# Reading side-chain changes in a nanobody against acyl-ACP thioesterase

The target is an acyl-ACP thioesterase from Oscillospiraceae.

Target sequence: MTDNKLDEYSRSLRIPVYDVGPKNLLKFGSALRLVQETSEQHLNVLHIGYEAYRAEGFVFFIISTRVKLLRLPEHGEPVTVKTHPRGRGGAQFYRDFKFYDADRNLIIDVMQTTVLADAETHKVQLPQNLYKYGVFKDYPVEKEERISRIGVNRELPFAGERQVYYSDLDANGHVNNSVYGDIFVDFLPGGVKEESLKEVCITYINETEPGDKLKIYSEEKNGRVSMYGVNKNGNSFAATAMF

Starting nanobody, numbered sequentially along its chain: DVQLVESGGGLVQAGGSLRVSCAASGRTFSILGMGWFRQAPGKEREFVAAINGFGSGTYYADSVKGRFTISRDSAKNTVYLQMNSLKPEDTAVYYCAAAQFISLHIAQYDEFYDYWGQGTQVTVSS

Every structure and outcome here is a computed prediction, untested by experiment.

## 1. F29Q and I102V

Problem: The binder's F29, in CDR1, rests against target N153, while its I102, in CDR3, grazes target I205. What is the predicted verdict on F29Q with I102V: tighter, looser or the same?

Solution: Looser, with no reliable pose. Lost hydrophobic surface may be responsible, but the two changes cannot be separated. The starting design remains the current lead.

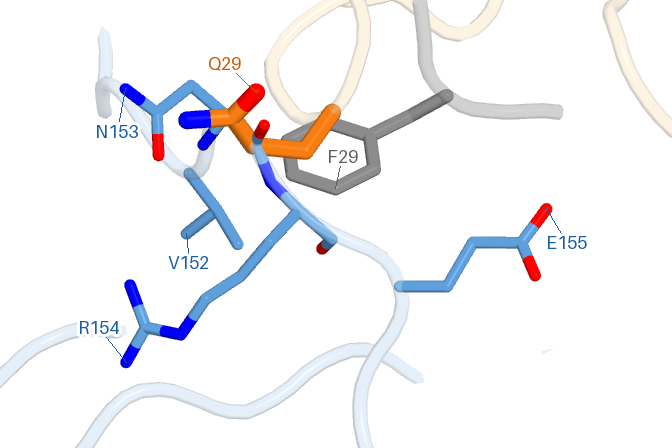
F29Q laid onto the earlier pose near target V152, N153, R154 and E155, with the old side chain gray, the new orange and target residues blue. Only one of the repeated predictions is pictured each time, with dashes for its possible hydrogen bonds; the description keeps to bonds found in a majority of the models.

## 2. F29N and F112H

Problem: Binder F29 touches target N153. In CDR3, F112 lies against target Q92 and R149, hydrogen-bonding to the latter through its backbone. Do F29N and F112H affect predicted binding at all?

Solution: Yes, they weaken it, and both are dropped. No dependable pose emerges, so the cost of making two phenylalanine sites polar is only a possible explanation.

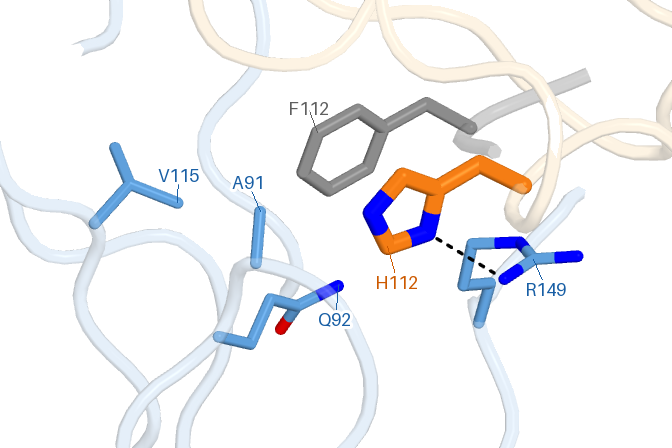
F112H near target A91, Q92, V115 and R149.

## 3. T28Y and I106F

Problem: T28 in CDR1 has no steady partner, and I106 in CDR3 touches target I63. Are T28Y and I106F bad news for binding?

Solution: No, good news: predicted binding rises, and this variant becomes the current lead. Y28 lies against target N153 and R154 and hydrogen-bonds to the N153 backbone. F106 reaches target F61, I63, V115 and V124, although binder Y109 leaves target A91. The phenyl ring probably covers this hydrophobic patch more fully, but either change could supply the gain.

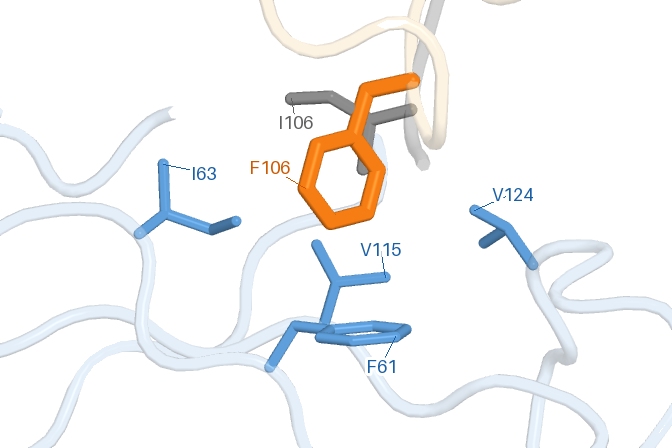
I106F among target F61, I63, V115 and V124.

## 4. S30Y, F106I and E111T

Problem: S30 in CDR1 brushes target E155, and binder F106 covers the hydrophobic patch. E111 in CDR3 sits on target G90 and A91, hydrogen-bonding to the A91 backbone. Would S30Y, F106I and E111T hold the target more firmly than the current lead does?

Solution: No, far less firmly in the prediction, with no convincing pose. Isoleucine at 106 allows a pose in the starting design, so S30Y or E111T probably adds to the damage. None is kept.

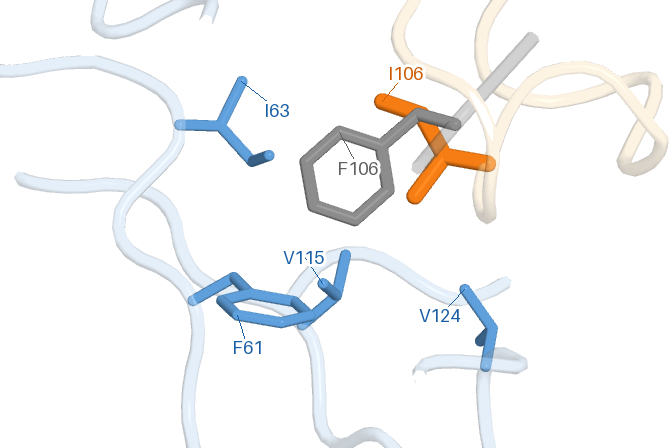
F106I among target F61, I63, V115 and V124.

## 5. Y28Q and I102E

Problem: Binder Y28 contacts target N153 and R154, while binder I102 skims target R149 and I205. Are Y28Q and I102E likely to strengthen binding?

Solution: No, they are expected to weaken it greatly, and the current lead stands. There is no trustworthy pose to inspect. Losing the aromatic ring could hurt, as could placing a charge beside nonpolar target I205.

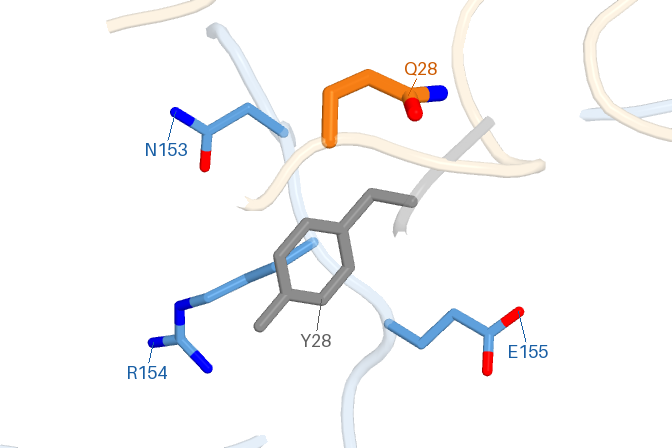
Y28Q beside target N153, R154 and E155.

## 6. L32D and F54E

Problem: L32 in CDR1 makes no lasting contact, and F54 in CDR2 leans on target V230. Is modelled binding tighter, looser or the same with L32D and F54E?

Solution: Tighter, and both carry forward. D32 meets target N235 with a hydrogen bond, and binder F29 gains target R154, E155 and Y228. E54 has no steady partner. The CDR1 gains may outweigh the lost ring, so this does not show that glutamate itself helps.

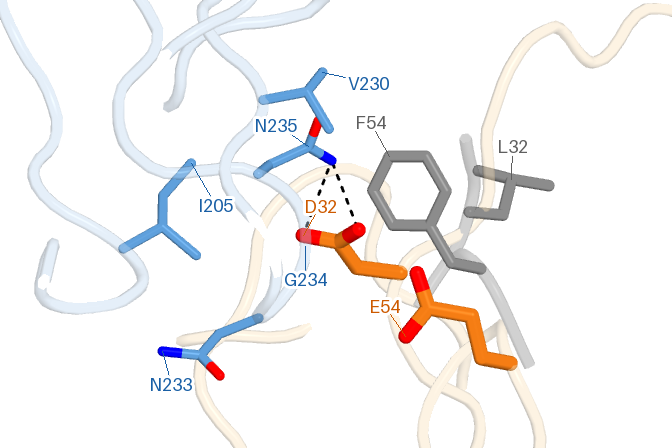
F54E and L32D near target I205, V230, N233, G234 and N235.

## 7. F29S, G53D and L104R

Problem: Binder F29 lies against target R154, E155 and Y228. Neither G53 in CDR2 nor L104 in CDR3 has a stable contact. Do F29S, G53D and L104R do anything to predicted binding?

Solution: Yes, they strengthen it, and all join the current lead. R104 forms salt bridges with target E207 and E209, hydrogen-bonds to target N233, and bonds through its backbone to target N206. S29 retains target E155. Target R154 is grazed by D53 and gains a bond to the binder's I31 backbone and a salt bridge with D32, which gives up its hydrogen bond to target N235. Complementary charges plausibly explain the gain, though no change is isolated.

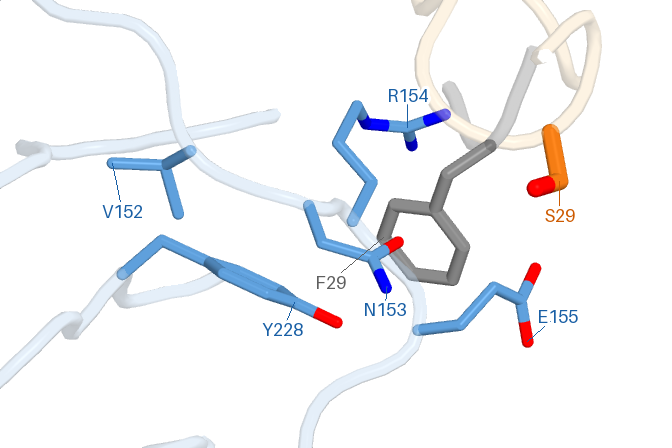
F29S near target V152, N153, R154, E155 and Y228.

## 8. I31W and F106W

Problem: I31 in CDR1 bonds through its backbone to target R154, and binder F106 touches target F61, I63, V115 and V124. Do I31W and F106W spell trouble?

Solution: Yes, predicted binding suffers, and neither stays. W31 rests on target R154, but W106 keeps only target I63. Binder R104 loses target N233, despite some new packing elsewhere in CDR3. Tryptophan may be too bulky to seat in the patch, though W31 could share the blame.

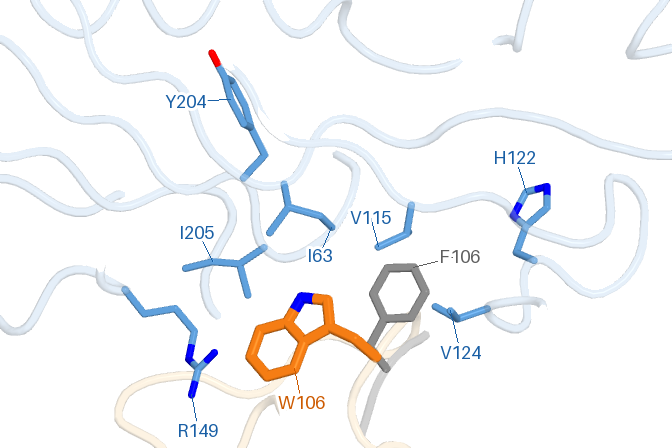
F106W with nearby target residues, including I63, V115, H122 and V124.

## 9. S30I and Q100W

Problem: Binder S30 lightly touches target V152 and R154, and Q100 in CDR3 hydrogen-bonds to the target's V152 backbone. Should we expect stronger binding from S30I and Q100W?

Solution: No, it is predicted to be much weaker, and the variant is set aside without a credible pose. Larger side chains may crowd this target loop.

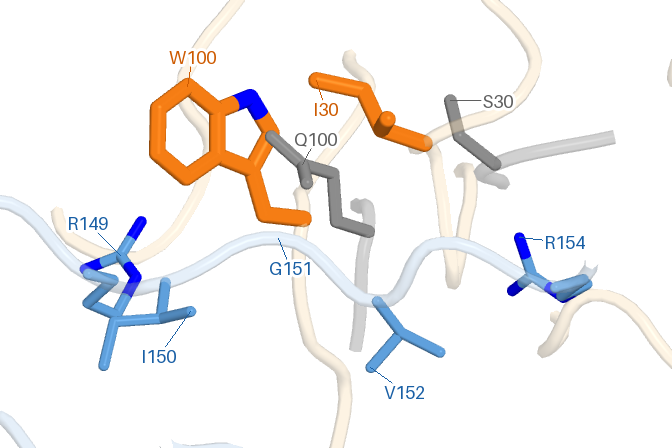
Q100W and S30I along target R149, I150, G151, V152 and R154.

## 10. D32A, D53T and S103T

Problem: Binder D32 forms a salt bridge with target R154, which binder D53 just reaches. S103 in CDR3 hydrogen-bonds to the target's I205 backbone. Are D32A, D53T and S103T likely to improve binding?

Solution: No, computed binding falls sharply, leaving the pose uncertain and the current lead unchanged. Removing both acids near target R154 is a plausible cause. Threonine keeps a hydroxyl at 103, but its extra methyl could also interfere.

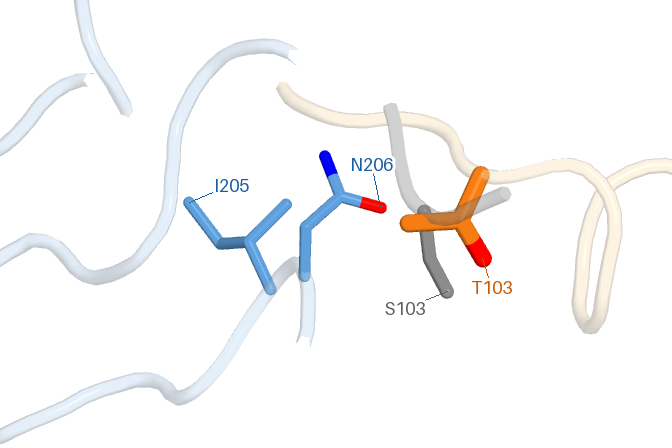
S103T beside target I205 and N206.

## 11. F101Y and D114R

Problem: In CDR3, F101 nestles among target V152, R154, I205, Y228, N235 and A238, while D114 forms a salt bridge with target R149. What is your verdict on F101Y with D114R: tighter, looser or the same?

Solution: Far looser by prediction, so both are discarded. The binder cannot be placed reliably. R114 may repel target R149, and the tyrosine hydroxyl may fit poorly in a largely nonpolar pocket.

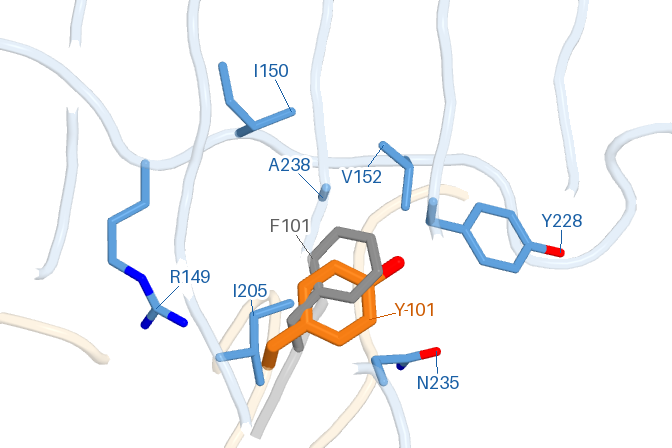
F101Y among target residues including V152, I205, Y228, N235 and A238.

## 12. I31E, H105W and F112V

Problem: The binder's I31 backbone bonds to target R154. H105 in CDR3 touches target F61 and hydrogen-bonds to target H122 and E207. Binder F112 contacts target I63 and, through its backbone, target R149. Do I31E, H105W and F112V make any difference?

Solution: Yes, they greatly weaken predicted binding and are not kept. No clear pose results. Tryptophan probably cannot reproduce histidine's compact hydrogen bonding, although the other changes may matter as much.

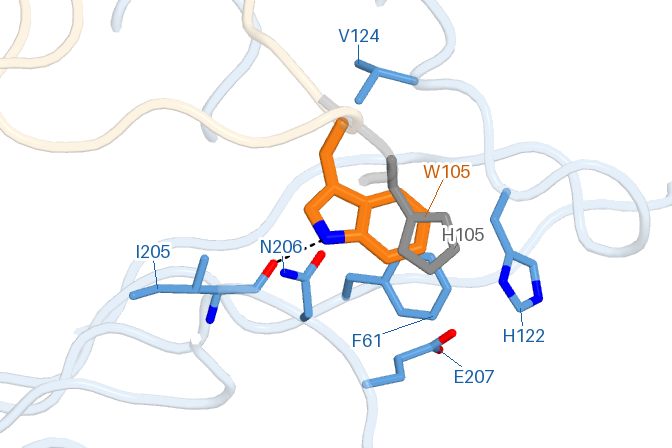
H105W near target residues including F61, H122 and E207.

## 13. R104G and E111S

Problem: Binder R104 pairs with target E207 and E209 and bonds to target N206 and N233. Binder E111 rests on target G90 and hydrogen-bonds to target A91 and Q92. Frankly, are R104G and E111S bad news?

Solution: Yes, modelled binding suffers badly, with no settled pose, and the current lead holds. Glycine cannot form the salt bridges and may loosen the loop, while serine is probably too short to replace glutamate.

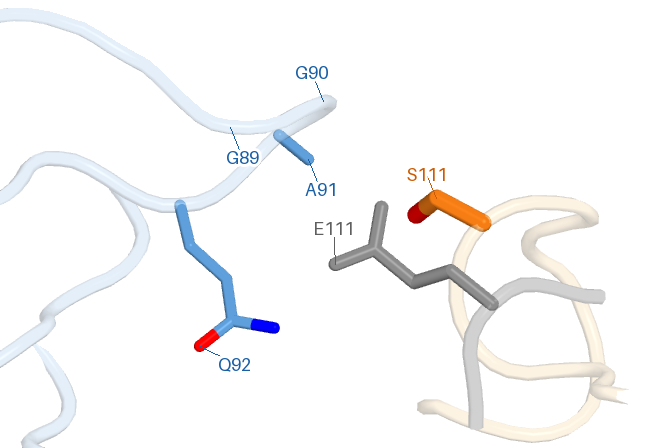
E111S beside target G89, G90, A91 and Q92.

## 14. R27D and F101L

Problem: R27 in CDR1 brushes target V152 and N153, while binder F101 occupies the pocket around target I205 and Y228. Would R27D and F101L leave the target more firmly bound?

Solution: No, the predicted hold is far weaker, and both are rejected. D27 has no steady partner. L101 touches target I150, T203 and I205 but misses Y228 and the ring's other neighbors, and the binder's I102 backbone loses its bond to target N206. Leucine may underfill the pocket, though the charge reversal could also contribute.

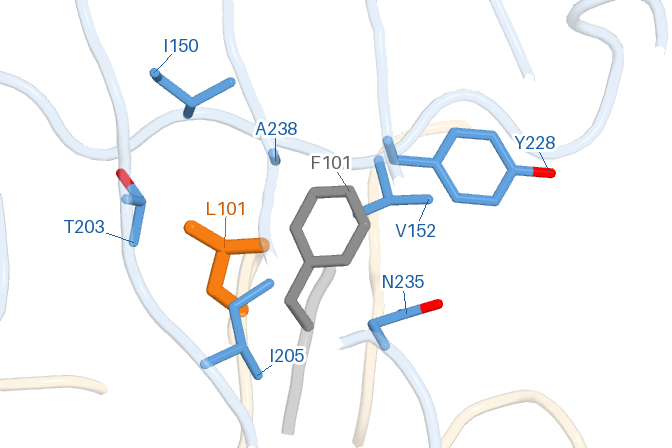
F101L among target residues including I150, T203, I205 and Y228.

## 15. N52S, E54F and S56D

Problem: In the current lead, CDR2 residues N52, E54 and S56 all lack steady target contacts. Are N52S, E54F and S56D likely to strengthen binding?

Solution: Yes, predicted binding improves, and all three are kept. F54 lies against target V152, R154, V230 and G234, while S52 and D56 remain unengaged. The salt bridge to target R154 now comes from binder D53 instead of D32. The restored ring probably helps by covering nonpolar surface, which suggests that variant 6 succeeds despite losing it, but neither variant isolates position 54.

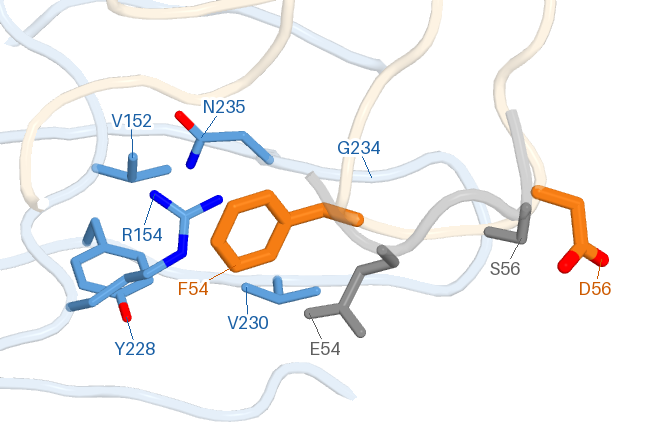
E54F and S56D, with the old binder laid onto the new pose, near target residues including V152, R154, V230 and G234.

## What this target wants from a binder

Variant 15 is the best overall, predicted to bind far better than the start, with moderate confidence in its interface. It carries T28Y, F29S, L32D, N52S, G53D, S56D, L104R and I106F.

Final sequence: DVQLVESGGGLVQAGGSLRVSCAASGRYSSIDGMGWFRQAPGKEREFVAAISDFGDGTYYADSVKGRFTISRDSAKNTVYLQMNSLKPEDTAVYYCAAAQFISRHFAQYDEFYDYWGQGTQVTVSS

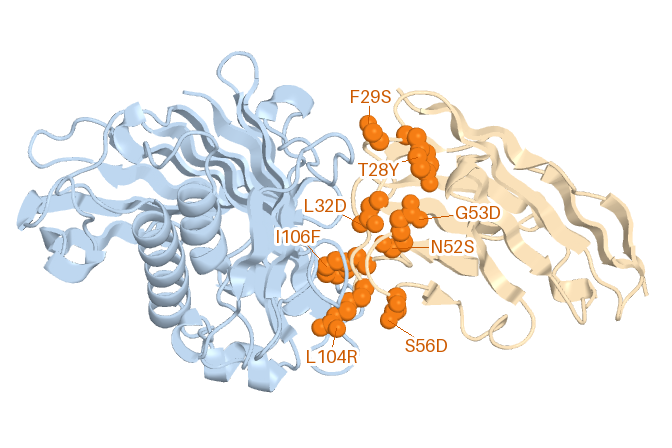
The final complex, with the target pale blue, the binder pale orange and side chains that differ from the start as orange spheres.

The predictions favor phenylalanine at three binder positions: F101 against target I205, F106 on target F61, I63, V115 and V124, and F54 beside target V152 and V230.

They also favor matched charges: binder R104 opposite target E207 and E209, binder D114 opposite target R149, and acids at binder positions 32 and 53 near target R154, where binder Y28 also packs. Hydrogen bonds complete the interface, from small S103 to the target's I205 backbone, compact H105 to target H122 and E207, and longer E111 to the target's A91 backbone.

The predictions disfavor variants that remove or reverse those charges, replace F101 or F106, shorten E111, or put tryptophan at 31, 100, 105 or 106. Because every variant combines changes, each single-position preference remains an inference.